Target, a DUF1488 domain-containing protein from Paracoccus: MTTTTADRNFIEISTCPGKAFFFVSLVADLGVDGEMYRQMVCTGRSYEEAIMRAEKAARAAGVAVVDRVV

Starting binder, an antibody Fv: VH: EVQLVESGGGLVQPGGSLRLSCVASGLISDTYVISWVRQAPGKGLEWVSAIRLRSGRTYYSDSVKGRFTISRDSSMNTLYLQMDSLRVEDTAVYFCARSDGYYSGDRVIYNMRFDYWGQGTLVTVSS VL: QSVVTQPPSVSAAPGQKVTISCSGGSFKEFLFTASWYQQLPGTAPKLLIYDNIFRPSGIPDRFSGSKSGTSATLDITGLQTGDEADYYCGTFDISLSAVVFGGGTKLTVL

Here is the predicted structure of the unmutated complex.
């Protein structure tokens, strides 16, 4: 019994053009195959700040981090 | 431009039924969620029901579950709220509202905020 | 079941600043994300702020949002008499698959 919402949910790191600002978002499964919701959790002014905040959020939520910056 | 127009409100007795319509213009994507949100006179907003357009999956608040049914026509232009076994506490202005979404690969991702609202239609349940 | 709370009313004079709070006290900090809606008398709600801080196109920058922990804030500066309205915060509750609204805050501009 390993399939939970935590298994498909993740924290996403993304950025804007020019990489002036970074976004940390929760992407969560709504219980329907291929349907998810996204909400921004926090931001970072640097990639390093965004990574640290993403890892903290991911640990708190028991999910992986997906990095879309690179 | 997205526009939402509700209709079908009116006066009905307790235990009666009404069918509300929401006509959506500019609705061109199955990535949207359409919700009904109501507001009793002098009260706040209360989410009632939603339908996810890709899957057709429907959701209801506990206050209406088993009495209300959200649906859509085959063209995806019109949403309905069938309201049965109406009670005085169902008296409210009923709005339809859109939440946008998008594809990321083969997944739909919903932005769960209401970015477009209709003008509302008044339902009065009174003896 | 989540409870989202707002003060019932706030007031300030034209030109001043007002702050409206929204508490999602039962949410975990990283699961609480607010949107804000303005409802002018007799009209439908309008989205003012999403994802705690962003303004949709057409919303003036004297409306701003922020979040600290499980508390979100809407700031309105340069108050105008046309800002007199009810303001609602909403947050998505994943357990309900629905947005939950606060009780609303009536802003009076004196």

The site centres on the target strand from Glu35 to Val41 and the loop before it. CDR-H3 pairs with this stretch backbone to backbone, CDR-H2 sits by Glu35, and the light chain covers Gln39 and Met40. Binder residues are marked HC (heavy chain) or LC (light chain) and numbered sequentially along each chain; unmarked residues belong to the target. All structures and changes in binding here are computed, not measured.

## Variant 1: CDR-H3, CDR-L1

Assuming the binder acquires HC Y102L and LC F32L, the complex is predicted to be less stable. The original rings only graze Arg38 and Gln39, respectively, and the variant cannot be placed reliably, so contacts do not explain the loss. The starting design remains the incumbent, the best so far.

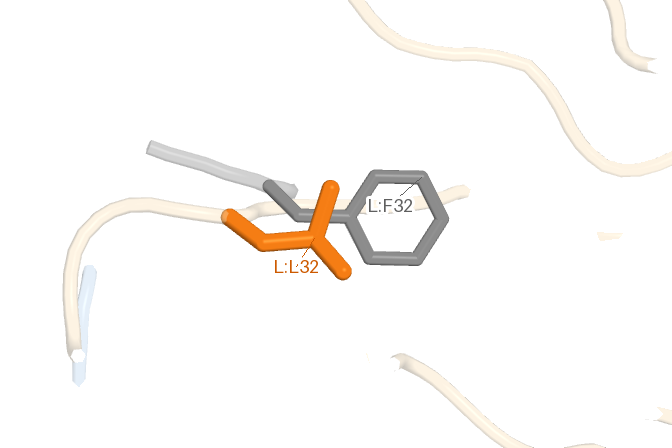
LC F32L, with no target residue near enough to draw; close-ups show old side chains gray, new ones orange and target residues blue. Here and below, any dashes link polar atoms that lie close in one sampled model; the text counts only contacts that most of the models share.

## Variant 2: CDR-H2, CDR-L2

As a result of HC R52F and LC D51I, predicted affinity decreases. HC Arg52 lies against Glu35, and LC Asp51 against Met40. The new contacts are uncertain, though phenylalanine may be a poor neighbour for an acidic group.

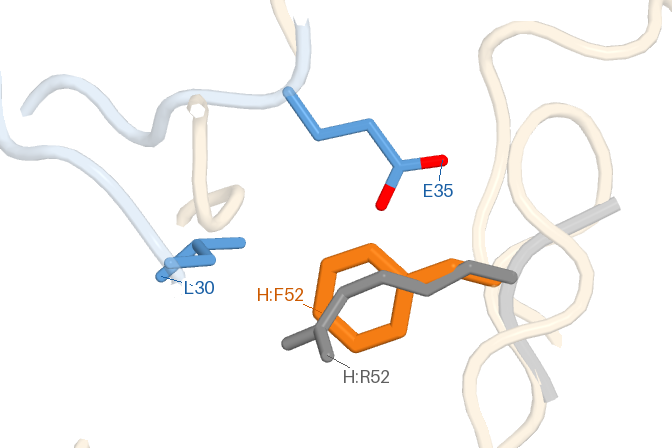
HC R52F, overlaid on the incumbent's pose, with Leu30 and Glu35.

## Variant 3: CDR-H3, CDR-L1

Predicted effect of HC Y110D with LC F30Y: affinity-reducing. HC Tyr110 rests on Leu30 and hydrogen-bonds to Glu35, while LC Phe30 meets Val41 and Ala60. No dependable pose emerges, but both swaps add polarity beside nonpolar surfaces, and aspartate might also repel Glu35.

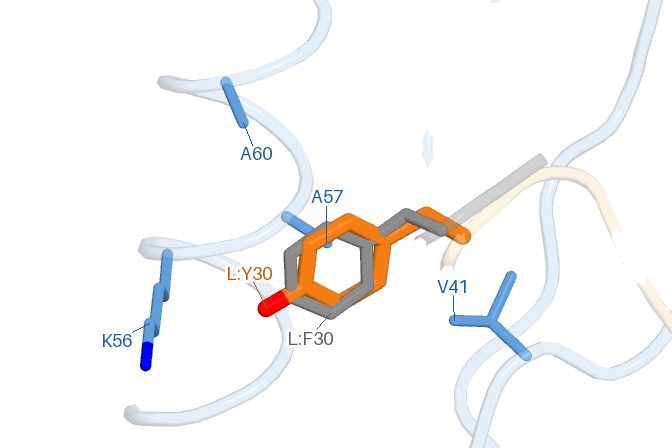
LC F30Y with Val41, Lys56, Ala57 and Ala60.

## Variant 4: CDR-L2, CDR-L3

With LC I53M and LC F92L, the modelled complex is about as stable as before. LC Met53 gives up isoleucine's contact with Met40 and just brushes Thr43. LC Leu92 keeps Tyr37 but loses Leu30. Both positions seem to tolerate another hydrophobic side chain, and the incumbent stays.

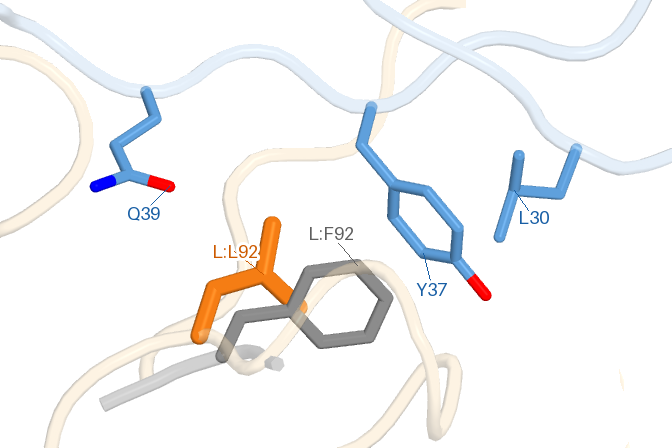
LC F92L with Leu30, Tyr37 and Gln39.

## Variant 5: CDR-H3, CDR-L2

Following HC R107S and LC D51H, computed affinity falls. HC Arg107 lies along Gly34 and Met36, a reach serine probably lacks, and histidine adds bulk where LC Asp51 meets Met40. Either could be responsible, and the variant's placement is unresolved.

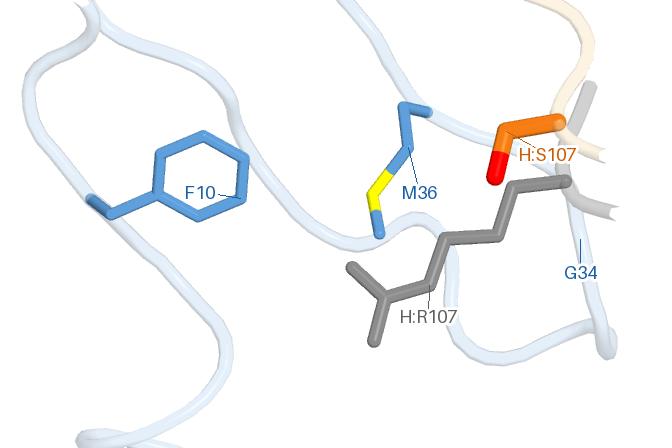
HC R107S with Phe10, Gly34 and Met36.

## Variant 6: CDR-L1

Prediction for LC L31D: strongly affinity-enhancing. Leucine and aspartate make the same hydrogen bond to Gln39 through their own backbone, so the differences lie elsewhere. LC Asn52 and framework residue LC Lys67 gain hydrogen bonds to the backbone of Met40 and Val41, respectively, while HC Arg52 leaves Glu35 and LC Phe54 leaves Met40. Aspartate may help the light chain settle against the strand. This variant becomes the incumbent.

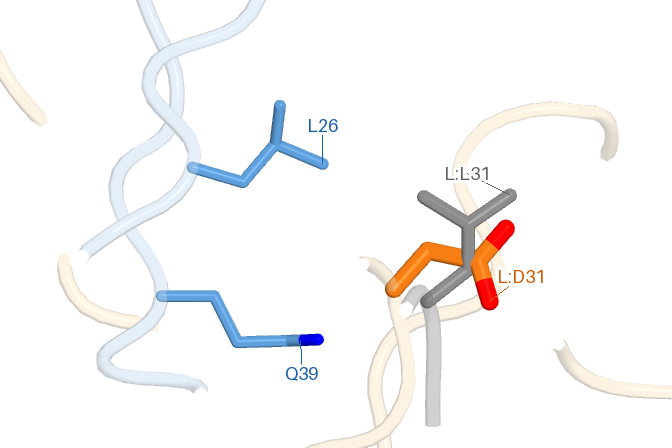
LC L31D with Leu26 and Gln39.

## Variant 7: CDR-H3, CDR-L1

If the incumbent takes HC Y102F and LC D31R, the complex is expected to be far less stable. HC Tyr102, now against Arg38, loses its hydroxyl, and the short acid by Gln39 becomes long and positive. Charge reversal is the likelier cause given variant 6, but the swaps are not separated and no trustworthy pose supports this.

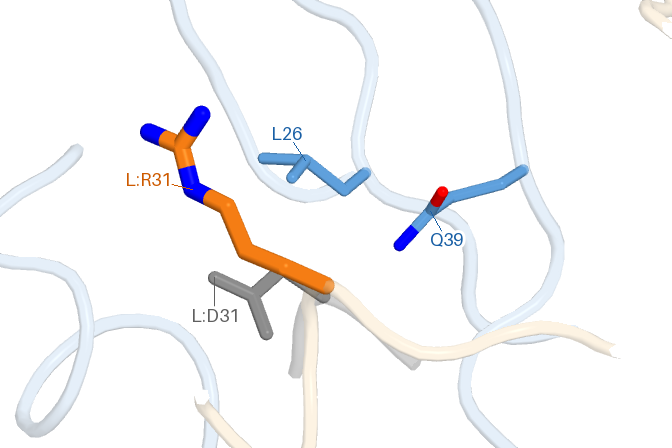
LC D31R with Leu26 and Gln39.

## Variant 8: CDR-L1, CDR-L2

As a result of LC T33I and LC F54L, predicted affinity drops sharply. LC Thr33 hydrogen-bonds to Gln39 and the Met40 backbone, and LC Phe54 leans on Phe23. The new arrangement is uncertain, but isoleucine has no hydroxyl and leucine no ring, so both interactions could suffer.

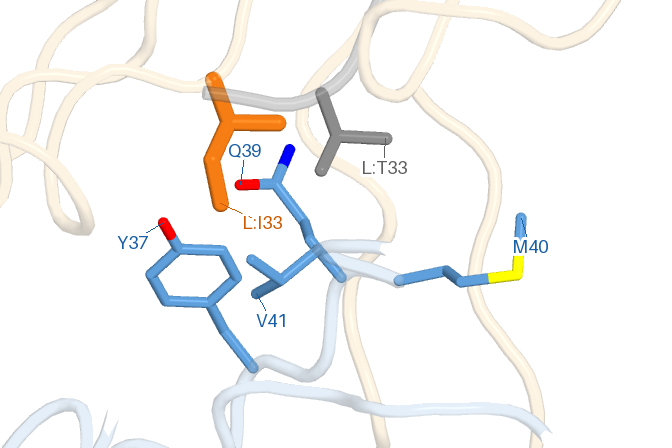
LC T33I with Tyr37, Gln39, Met40 and Val41.

## Variant 9: CDR-H2, CDR-L3

Computed effect of HC R52S with LC S97K: affinity-enhancing. HC Arg52 rests on Leu30 in the incumbent, whereas the small serine hydrogen-bonds to Glu35. LC Ser97 has no lasting contact, but the longer lysine reaches the Leu30 backbone with a hydrogen bond. LC Phe54 also regains Met40. Either new bond could contribute, and both swaps carry forward.

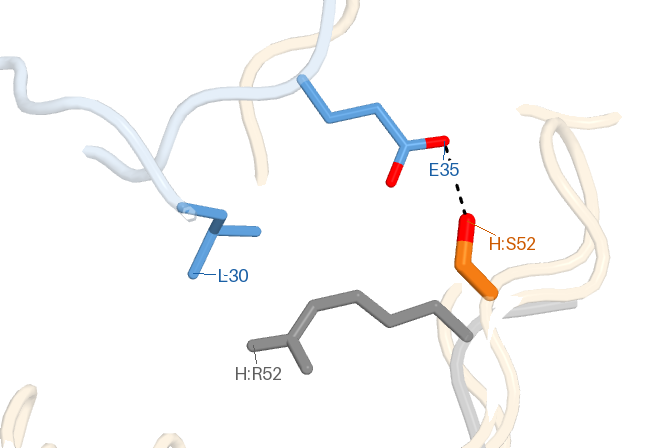
HC R52S with Leu30 and Glu35.

## Variant 10: CDR-H2, CDR-L3

Assuming the binder acquires HC R57Q and LC I94L, the modelled complex is more stable. HC Gln57 keeps arginine's contact with Val32 without the charge, and LC Leu94 meets Ala28 where isoleucine meets Tyr37. HC Arg54 loses its bond to the Gly34 backbone and LC Phe54 loses Met40, so the contacts offer no clear reason for the gain. Both swaps join the incumbent.

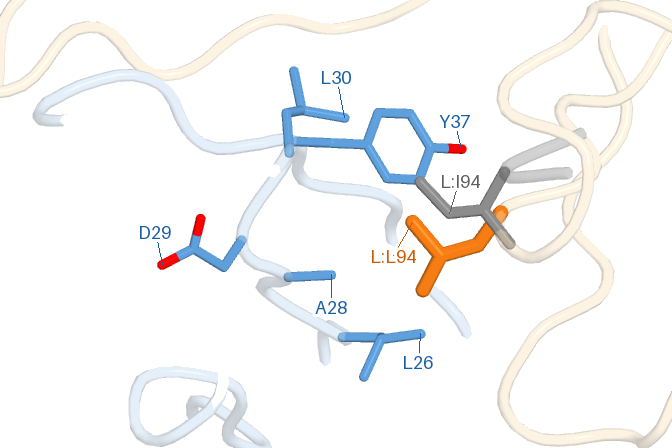
LC I94L with Leu26, Ala28, Asp29, Leu30 and Tyr37.

## Variant 11: CDR-H2

With HC Y59R, predicted affinity decreases. Tyrosine skims Leu30, Val32 and Glu35; arginine skims Leu30 and Tyr37 and forms no salt bridge with Glu35. Although HC Arg107 gains Met36, HC Ser52 loses its bond to Glu35 and HC Arg54 loses Asp33 and Gly34. The swap appears to unsettle its own loop.

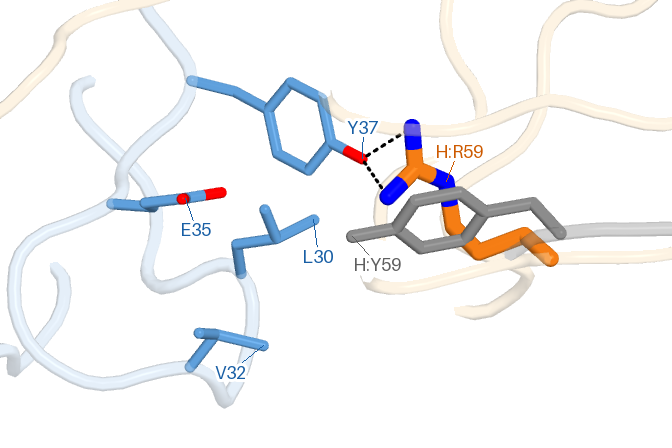
HC Y59R with Leu30, Val32, Glu35 and Tyr37.

## Variant 12: CDR-H3, CDR-L2

Prediction for HC N111M with LC F54W: strongly affinity-reducing. Methionine sits more firmly on Tyr37 than asparagine does, but tryptophan trades close packing with Phe23 for glancing contact with Phe23 and Met40. HC Arg54 loses contacts from Asp33 to Glu35, while HC Tyr59 and HC Arg107 gain others. The added bulk may shift the binder across the site.

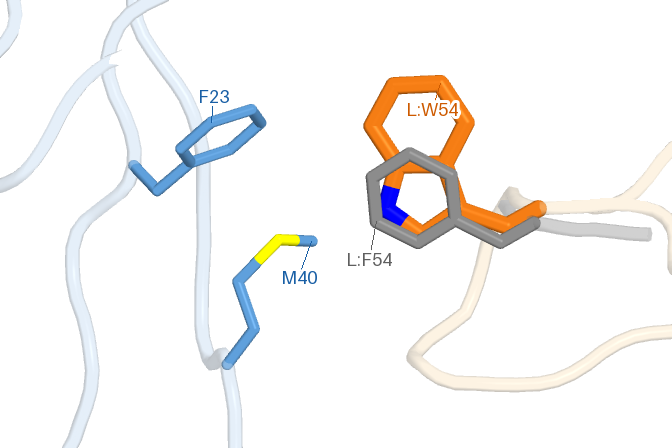
LC F54W with Phe23 and Met40.

## Variant 13: CDR-H3

If the binder takes HC Y110G, the complex is predicted to be far less stable. Tyrosine covers Leu30 and Glu35, hydrogen-bonds to Glu35, and pairs its backbone with Met36 and Arg38. Glycine merely grazes Tyr37 and Arg38, suggesting that the side chain also holds the backbone in register. CDR-H2 loses contacts too, and a new salt bridge from HC Arg107 to Asp33 does not compensate.

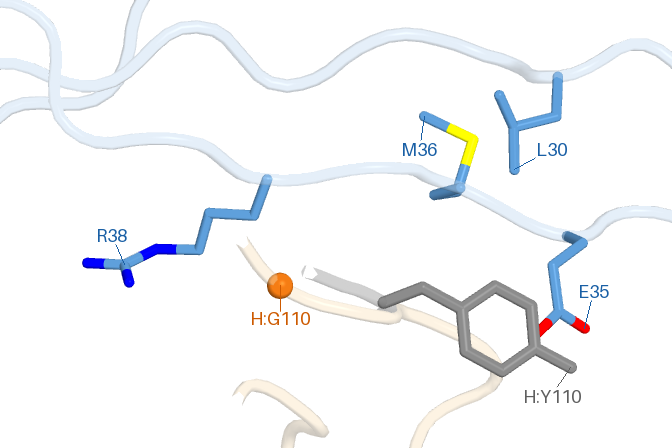
HC Y110G with Leu30, Glu35, Met36 and Arg38.

## Variant 14: CDR-L1, CDR-L3

As a result of LC F32I and LC K97G, computed affinity falls steeply. Isoleucine loses the ring's faint touch on Gln39, and glycine loses lysine's packing and hydrogen bond at Leu30. The bonds from LC Asp31 to Gln39 and LC Asn52 to Met40 also go, although LC Asp51 gains a salt bridge with Arg38. The light chain seems to shift, and either swap could be the cause.

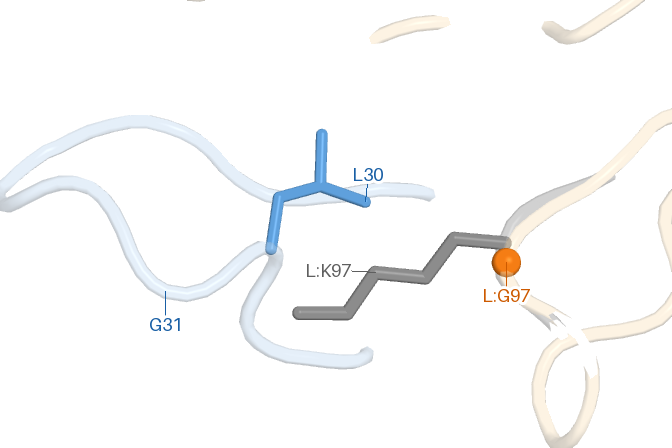
LC K97G with Leu30 and Gly31.

## Variant 15: CDR-H3, CDR-L3

Modelled effect of HC Y110D with LC L94I: affinity-reducing. Aspartate forms a salt bridge with Arg38, and the restored isoleucine touches Leu26 and Tyr37 as well as Ala28. However, tyrosine's packing and backbone pairing disappear, along with HC Arg54 contacts. Variant 13 makes the missing tyrosine the likelier cause.

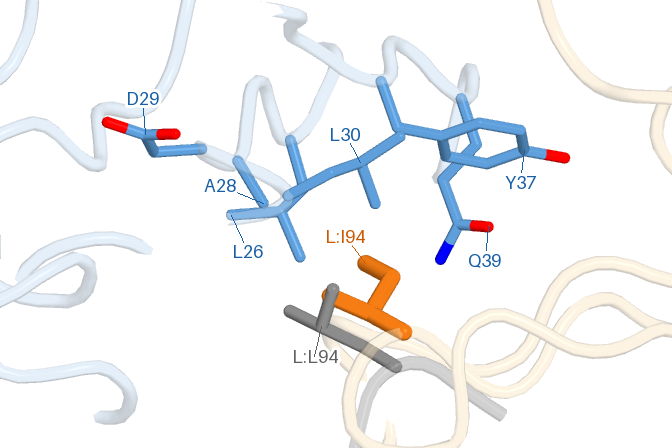
LC L94I with Leu26, Ala28, Leu30, Tyr37 and Gln39.

## Variant 16: CDR-H2

Given HC S55W and HC Y59I, the complex is expected to be much less stable. Tryptophan lies against Glu35 without serine's hydrogen bonds to it. Isoleucine brushes Tyr37 in place of Leu30, Val32 and Glu35, and HC Arg54 again loses contacts. Despite extra CDR-H3 packing, a bulky ring probably suits this polar spot poorly, though neither swap is tested alone.

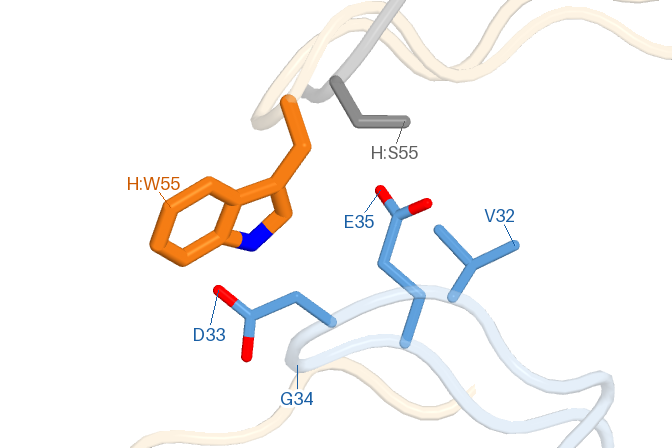
HC S55W with Val32, Asp33, Gly34 and Glu35.

## What the target wants

The best design is variant 10, which carries HC R52S and R57Q with LC L31D, I94L and S97K. It is predicted to bind far better than the start, and its interface is modelled with confidence.

Final sequence: VH: EVQLVESGGGLVQPGGSLRLSCVASGLISDTYVISWVRQAPGKGLEWVSAISLRSGQTYYSDSVKGRFTISRDSSMNTLYLQMDSLRVEDTAVYFCARSDGYYSGDRVIYNMRFDYWGQGTLVTVSS VL: QSVVTQPPSVSAAPGQKVTISCSGGSFKEFDFTASWYQQLPGTAPKLLIYDNIFRPSGIPDRFSGSKSGTSATLDITGLQTGDEADYYCGTFDLSLKAVVFGGGTKLTVL

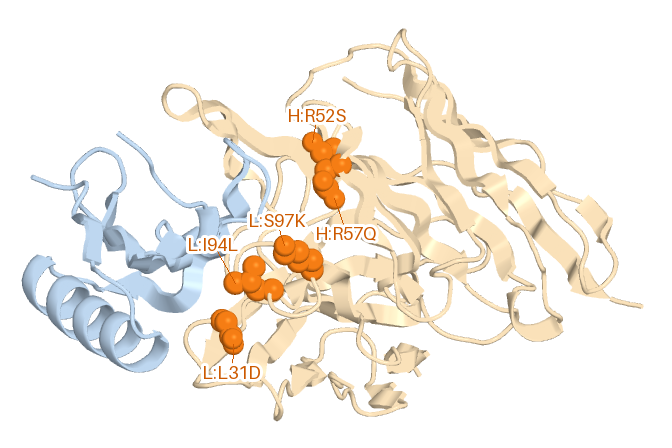
The final complex, target pale blue and binder pale orange, with side chains that differ from the start as orange spheres.

The predictions favor a binder that follows the target's strand with hydrogen bonds. HC Val108 and HC Tyr110 supply the backbone pairing, and the tyrosine also spans Leu30 and Glu35. Around Glu35, the favored arrangement is small hydroxyl side chains, HC Ser52 and HC Ser55, plus a salt bridge from HC Arg54.

On the light chain, the clearest preference is for the short, acidic LC Asp31. Paired swaps give more tentative support to a hydroxyl at LC Thr33 for Gln39 and Met40, a phenyl ring at LC Phe54 against Phe23, and a long donor at LC Lys97 for the Leu30 backbone. LC Ile53 and LC Phe92 appear to allow some hydrophobic variation.

The predictions disfavor removing the HC Tyr110 ring, crowding Glu35 with large side chains, and trading the strand's hydrogen bonds for an isolated salt bridge.